# Design review: a minibinder against a Rhodobacterales sulfate transporter

A lone histidine supplies the only aromatic ring at this site on a sulfate transporter from Rhodobacterales. It sits on a helical surface that mixes hydrophobic and charged side chains, near a short loop and a few strand residues.

Target sequence: MNAMTETQAVSERLIERPDGSTIHYDKLKPEKQIEHDAATGLCHAALTMSAELMRFKHQSLAEMVAARVMMFEDHGVKKGGAQGNLSLRSVCGRYLVKMTVAKHITFGPQLEAAKALIDEFMTDELGKGGSEIIHEIVTKVFRLNGKGRIDRDGILGLREHRFEDDRWTRAMDAIDEAICRDSSTTYVNFYTVDPASGAETRIPLDLAGV

Starting binder, 68 residues: QSKVERAVQSGKGEKFVRAQLEYYPEIEPFDFVWYLRNSGLSEEQVKSVVRIMLKIDPERFAVLEPLN

Co-folded model of the target and the binder:
């Protein structure tokens, strides 16, 4: 890395603002110079750390995949490349690495259609003396969390109910379509294991956890 | 020696590439190549893996043809 280049970026005389205008660093009020220098310096360092973490993530994933291929190919039991969770434990028992596949259902047109159909059906059932408890449960299932995600287990739980109504059937079909369009994310997580208790402690790689 | 390098040296390069794409289907082609180089593979080994990638998905990895 060229330390002169990063130092020069912090001391640049002309700064471009979001509106495209420029201002000379020396024309900034002292508190703005401090704020600019701190934000720029800290974020440049954070970008370097983030890139290193991204490389570590990709390297770890590839090493886990390669290990899976080597282990199962040598034994002939399972083909390499099969999707699924993988755990590798050190012989001393102190270290554990887990590769996990997580699946998500994204709220989109299919789930919007399902919700509309269910809302219409349940509204009619309430007017006929239907169960308010079931209506509340269904409404809760479609509730978004603070990140705009829906609980997959709750959505799948709706399919356990059977009603003789076209709207319910069409809603379950829309849910099935949304599930078939699932996205998945593969994670690699690292643990130390207490040899006496067997307790697994995740090794934190995020700022909140270190 | 990385496990990636061992897999390629042992003739399991195609199984590795297919498994990697199953676990990380959105990997950028040049990120994959960068990754191979940083796993201890020689340029000859990288080229052999690029050939496998082109065999598996010629359209997606067409951008890597010059490395073949």

Every structure and binding outcome here is a computed prediction, with no experimental measurement behind it. Each mutant makes one change to the running best, and that change is carried forward only if the mutant scores above it.

## The helical face around target A66 and its margin

F16M replaces a phenylalanine in binder helix 2 with flexible methionine. The starting design has no reliable placement on the target, so F16 has no assignable partners. The mutant scores below the start. It cannot be placed reliably either, leaving the loss unexplained.

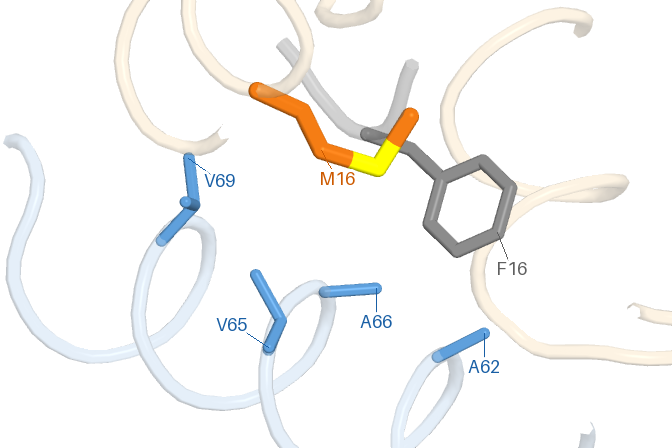
F16M near target A62, V65, A66 and V69, with the old side chain gray, the new one orange and target residues blue. The close-ups each come from a single predicted structure, whose polar contacts are dashed; the text follows the consensus of the predictions, so the two can differ.

K3A removes a long, positively charged side chain from binder helix 1, where contacts are likewise undefined. The modelled interaction gets far stronger, and this becomes the running best. The binder now takes a definite position, with A3 against target A66 and A67 and its backbone hydrogen-bonded to target E63. Lysine's charge is probably costly to bury against these alanines.

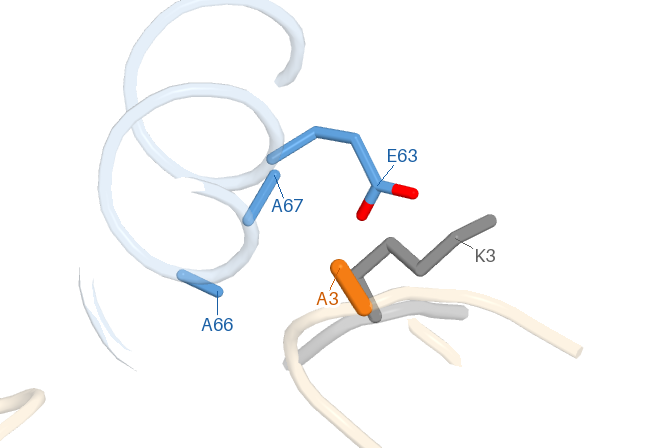
K3A beside target E63, A66 and A67.

F16S puts a small polar group in place of the ring, which now covers target A62, V65 and A66. The result is a far poorer predicted binder. It no longer docks convincingly, suggesting that this nonpolar patch needs hydrophobic cover that serine cannot give.

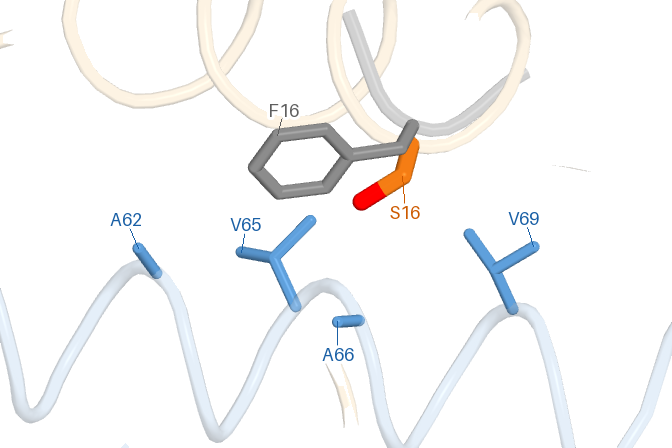
F16S with target A62, V65, A66 and V69.

F16L offers the same patch a branched aliphatic side chain. This mutant scores about level with the running best. L16 touches only target A66, while binder D31 gains target H58 and binder Y35 shifts toward target A62. Aromaticity seems dispensable here, although the methionine result, on the earlier background, warns that hydrophobic residues may not be interchangeable.

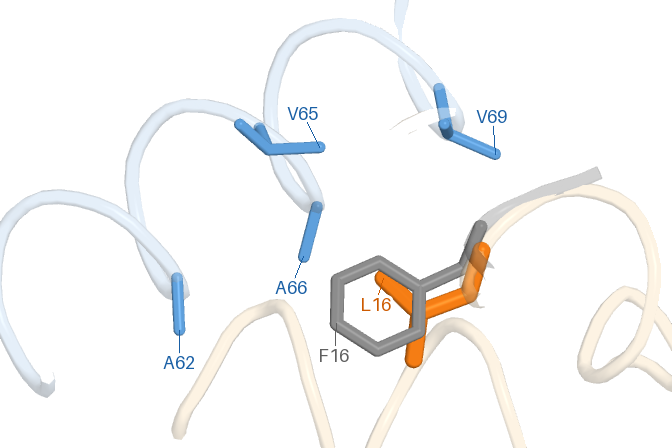
F16L facing target A62, V65, A66 and V69.

S39A takes the hydroxyl off a binder loop residue that only grazes target Q59. Predicted binding hardly moves. A39 has no persistent partner, so the serine probably contributes little.

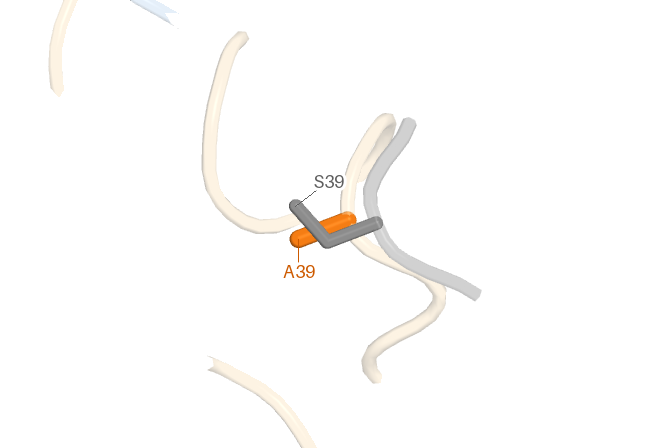
S39A, with no target residue near enough to draw.

A7G deletes the methyl group that binder helix 1 rests against target M70. The mutant falls far below the running best, and its placement becomes uncertain. Glycine likely costs both a hydrophobic contact and helix stability, and this change cannot separate the two.

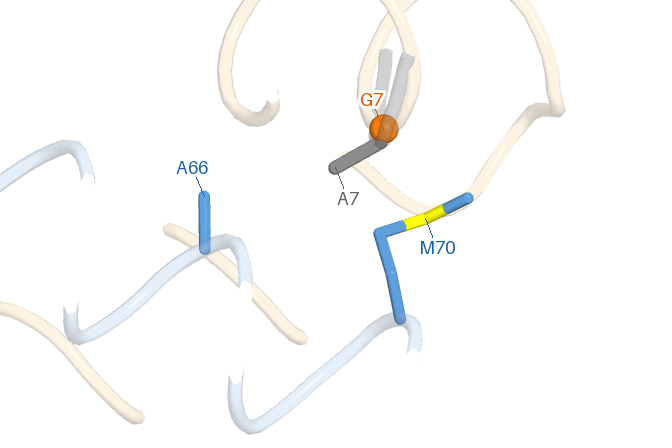
A7G near target A66 and M70.

## The target's loop, strands and H58 region

Y23W enlarges a ring in binder helix 2. The tyrosine lies among target V65, R68, loop residues A82 to G84, and strand residues M99, V101 and T186, hydrogen-bonding to R68 and the backbones of A82 and G84. The modelled interaction gets weaker. W23 keeps some packing and its backbone bond to target T186, but loses the side-chain hydrogen bonds. The larger indole probably fits this partly polar pocket less well.

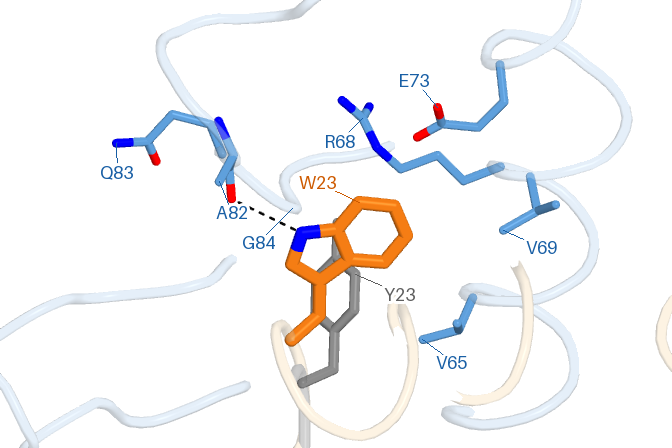
Y23W among target V65, R68, A82, Q83 and G84.

E22L makes a hydrophobic residue of a binder helix 2 glutamate that just brushes target A82 and Q83. It is an equally good predicted binder, or nearly so. L22 packs against both residues and bonds to Q83 through its backbone, but binder Y35 loses its hydrogen bond to target H58. The gains may be offset, or too peripheral to matter.

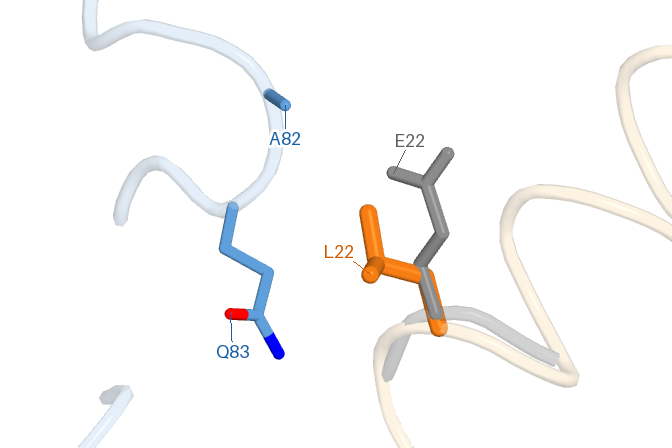
E22L beside target A82 and Q83.

Q20Y brings an aromatic ring to binder helix 2, where glutamine touches target A62. The mutant scores above the running best and replaces it. Y20 spreads across target L61, A62 and V65 and hydrogen-bonds to target H58. Binder I27 also reaches that histidine, while binder Y24 and Y35 give up their hydrogen bonds to it. Broader hydrophobic cover combined with a polar tip plausibly explains the gain.

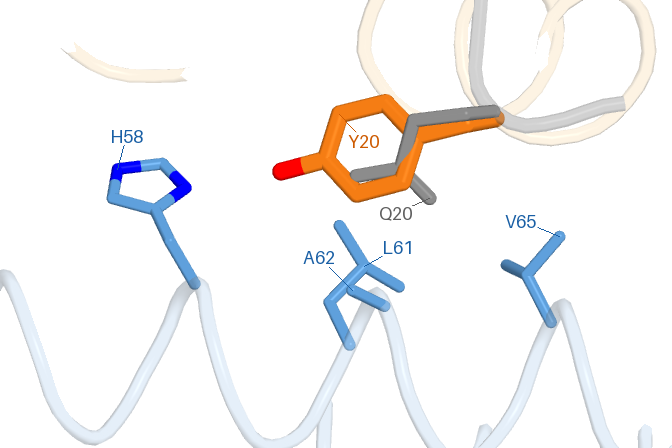
Q20Y with target H58, L61, A62 and V65.

Y23Q substitutes a flexible amide for the ring lodged among target V65, Q83, M99, V101 and T186. This gives a poorer predicted binder. Q23 hydrogen-bonds to target R68 and retains the backbone bond to T186, but the packing disappears. Polar contacts alone apparently cannot make up for an unfilled pocket.

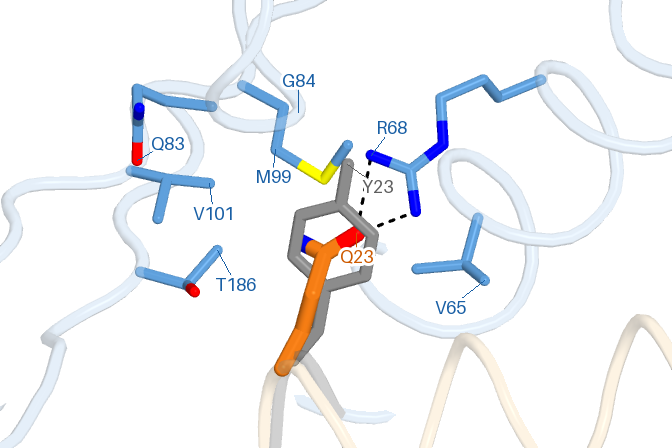
Y23Q among target V65, R68, Q83, M99, V101 and T186.

Y35V shrinks a binder helix 3 residue that lies across target R55, H58 and Q59. The modelled interaction strengthens, making this the running best. V35 keeps H58 and Q59. Elsewhere, binder S10 meets target M70, binder Y24 meets target K57, and binder Y20 bonds to the backbone of target H58. Less bulk may let the whole binder settle more favorably.

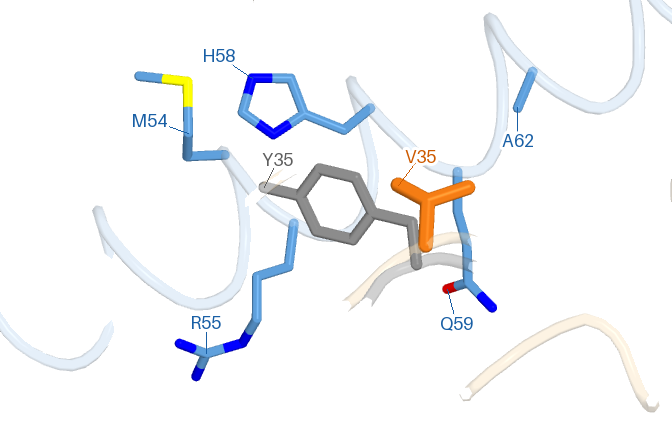
Y35V near target R55, H58 and Q59.

## Binder helix 1 along target E63 and M70

S10I places a larger, nonpolar side chain where the binder's serine touches target M70. The mutant roughly ties with the running best. I10 keeps that contact and binder R6 joins it, so extra packing around this methionine seems to add little.

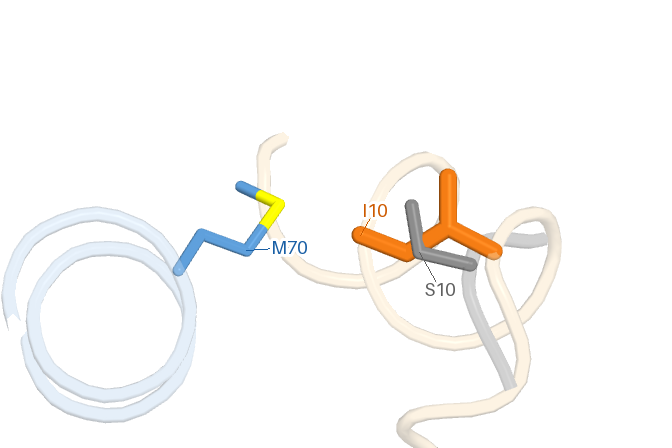
S10I beside target M70.

A3M lengthens the binder residue that sits on target A66 and A67. Predicted binding is essentially unchanged. M3 preserves the backbone bond to target E63 and lies along E63, A67 and M70. Since a long neutral chain is tolerated, the original lysine's drawback is more likely its charge than its size.

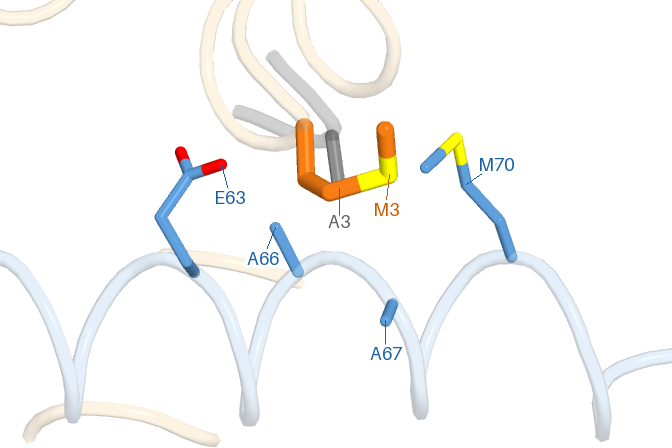
A3M with target E63, A66, A67 and M70.

V4I adds a carbon to the binder valine resting on target A62 and A66. The modelled interaction holds steady. I4 also reaches target E63, and binder V35 and S39 gain hydrogen bonds to target Q59 as binder W34 loses touch with it. Either branched side chain appears adequate.

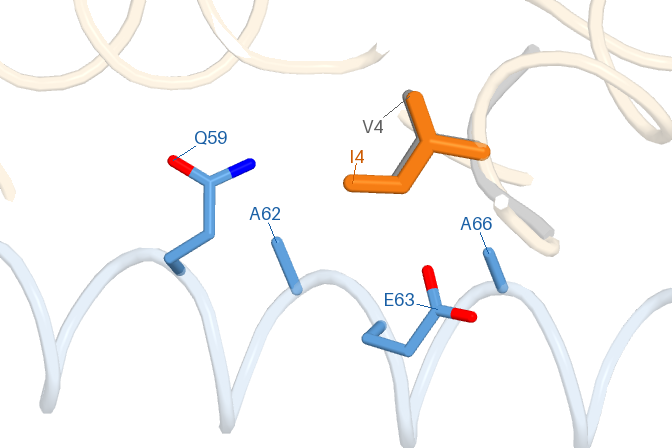
V4I near target Q59, A62, E63 and A66.

## The pocket by target Q83 and the interface edges

E22D shortens the binder's acidic side chain lying against target Q83. The mutant scores neither clearly above nor below the running best. D22 adds backbone and side-chain hydrogen bonds to Q83, which perhaps only replace bonds to water.

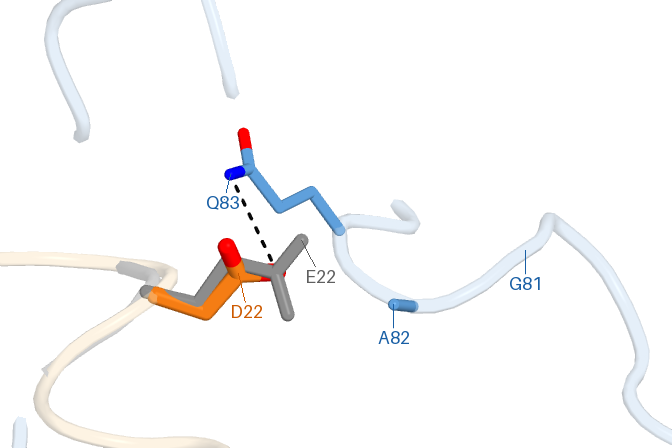
E22D beside target G81, A82 and Q83.

Y24D swaps in a small acid for a binder loop tyrosine that contacts target K57, H58 and L61 and hydrogen-bonds to H58. Predicted binding stays much the same. D24 retains only L61, which binder Y23 now touches too. That may compensate a little, but the contacts do not fully explain the tolerance.

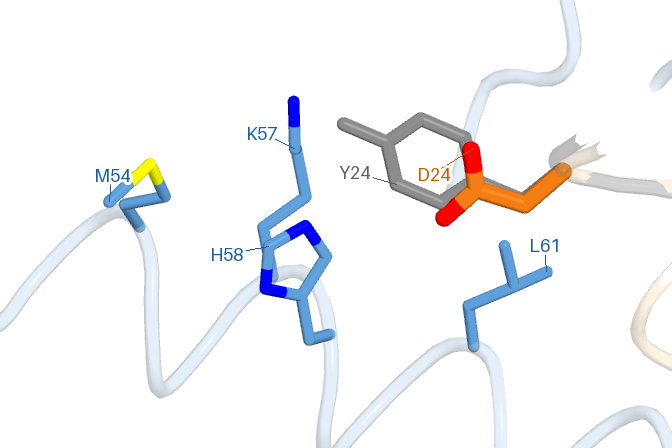
Y24D with target M54, K57, H58 and L61.

S2Y adds a ring near the binder's N terminus, where serine makes glancing contact with target E63. The outcome is a comparable predicted binder. Y2 leans on E63 and the backbone of binder V4 bonds to it, while binder W34 leaves target Q59. Packing at this edge probably offers little net benefit.

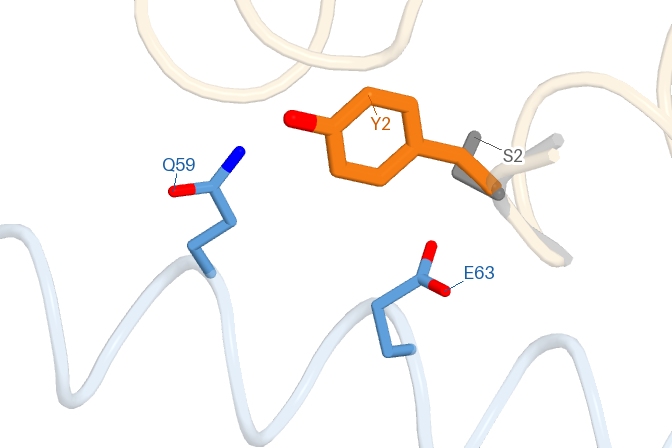
S2Y near target Q59 and E63.

Y23H puts a smaller ring in the pocket, where the binder's tyrosine spans helix, loop and strands and hydrogen-bonds to target R68 and the G84 backbone. It scores on a par with the running best. H23 contacts target L61, V65, G84, M99 and T186 and hydrogen-bonds to T186. Set beside tryptophan and glutamine, this suggests that the pocket suits a single aromatic ring able to hydrogen-bond.

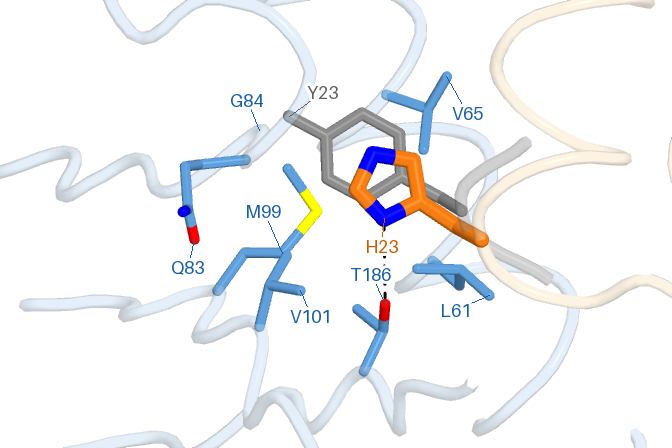
Y23H among target L61, V65, G84, M99 and T186.

## The whole interface

The overall best design carries K3A, Q20Y and Y35V. It scores far above the start and has a confidently modelled interface.

Final sequence: QSAVERAVQSGKGEKFVRAYLEYYPEIEPFDFVWVLRNSGLSEEQVKSVVRIMLKIDPERFAVLEPLN

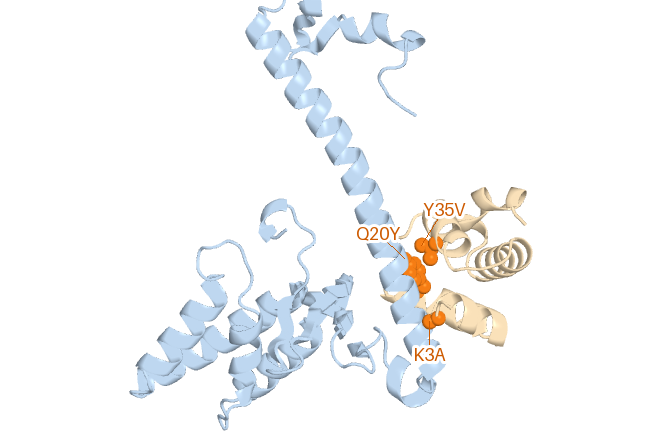
The final complex, with the target pale blue, the binder pale orange and the side chains changed by K3A, Q20Y and Y35V as orange spheres.

The predictions favor nonpolar cover for the target's helical face from A62 to M70. On the binder, that means an uncharged residue such as alanine or methionine at position 3, alanine at 7, and phenylalanine or leucine at 16. Around target H58, they favor tyrosine at binder position 20 and a compact valine at 35. The pocket between the target's helix, loop and strands is best served by tyrosine or histidine at binder position 23.

The binder residues to avoid are lysine at 3, glycine at 7, serine and probably methionine at 16, and tryptophan or glutamine at 23. Positions 2, 4, 10, 22, 24 and 39 tolerate the changes tried, and added contacts there bring no clear predicted gain.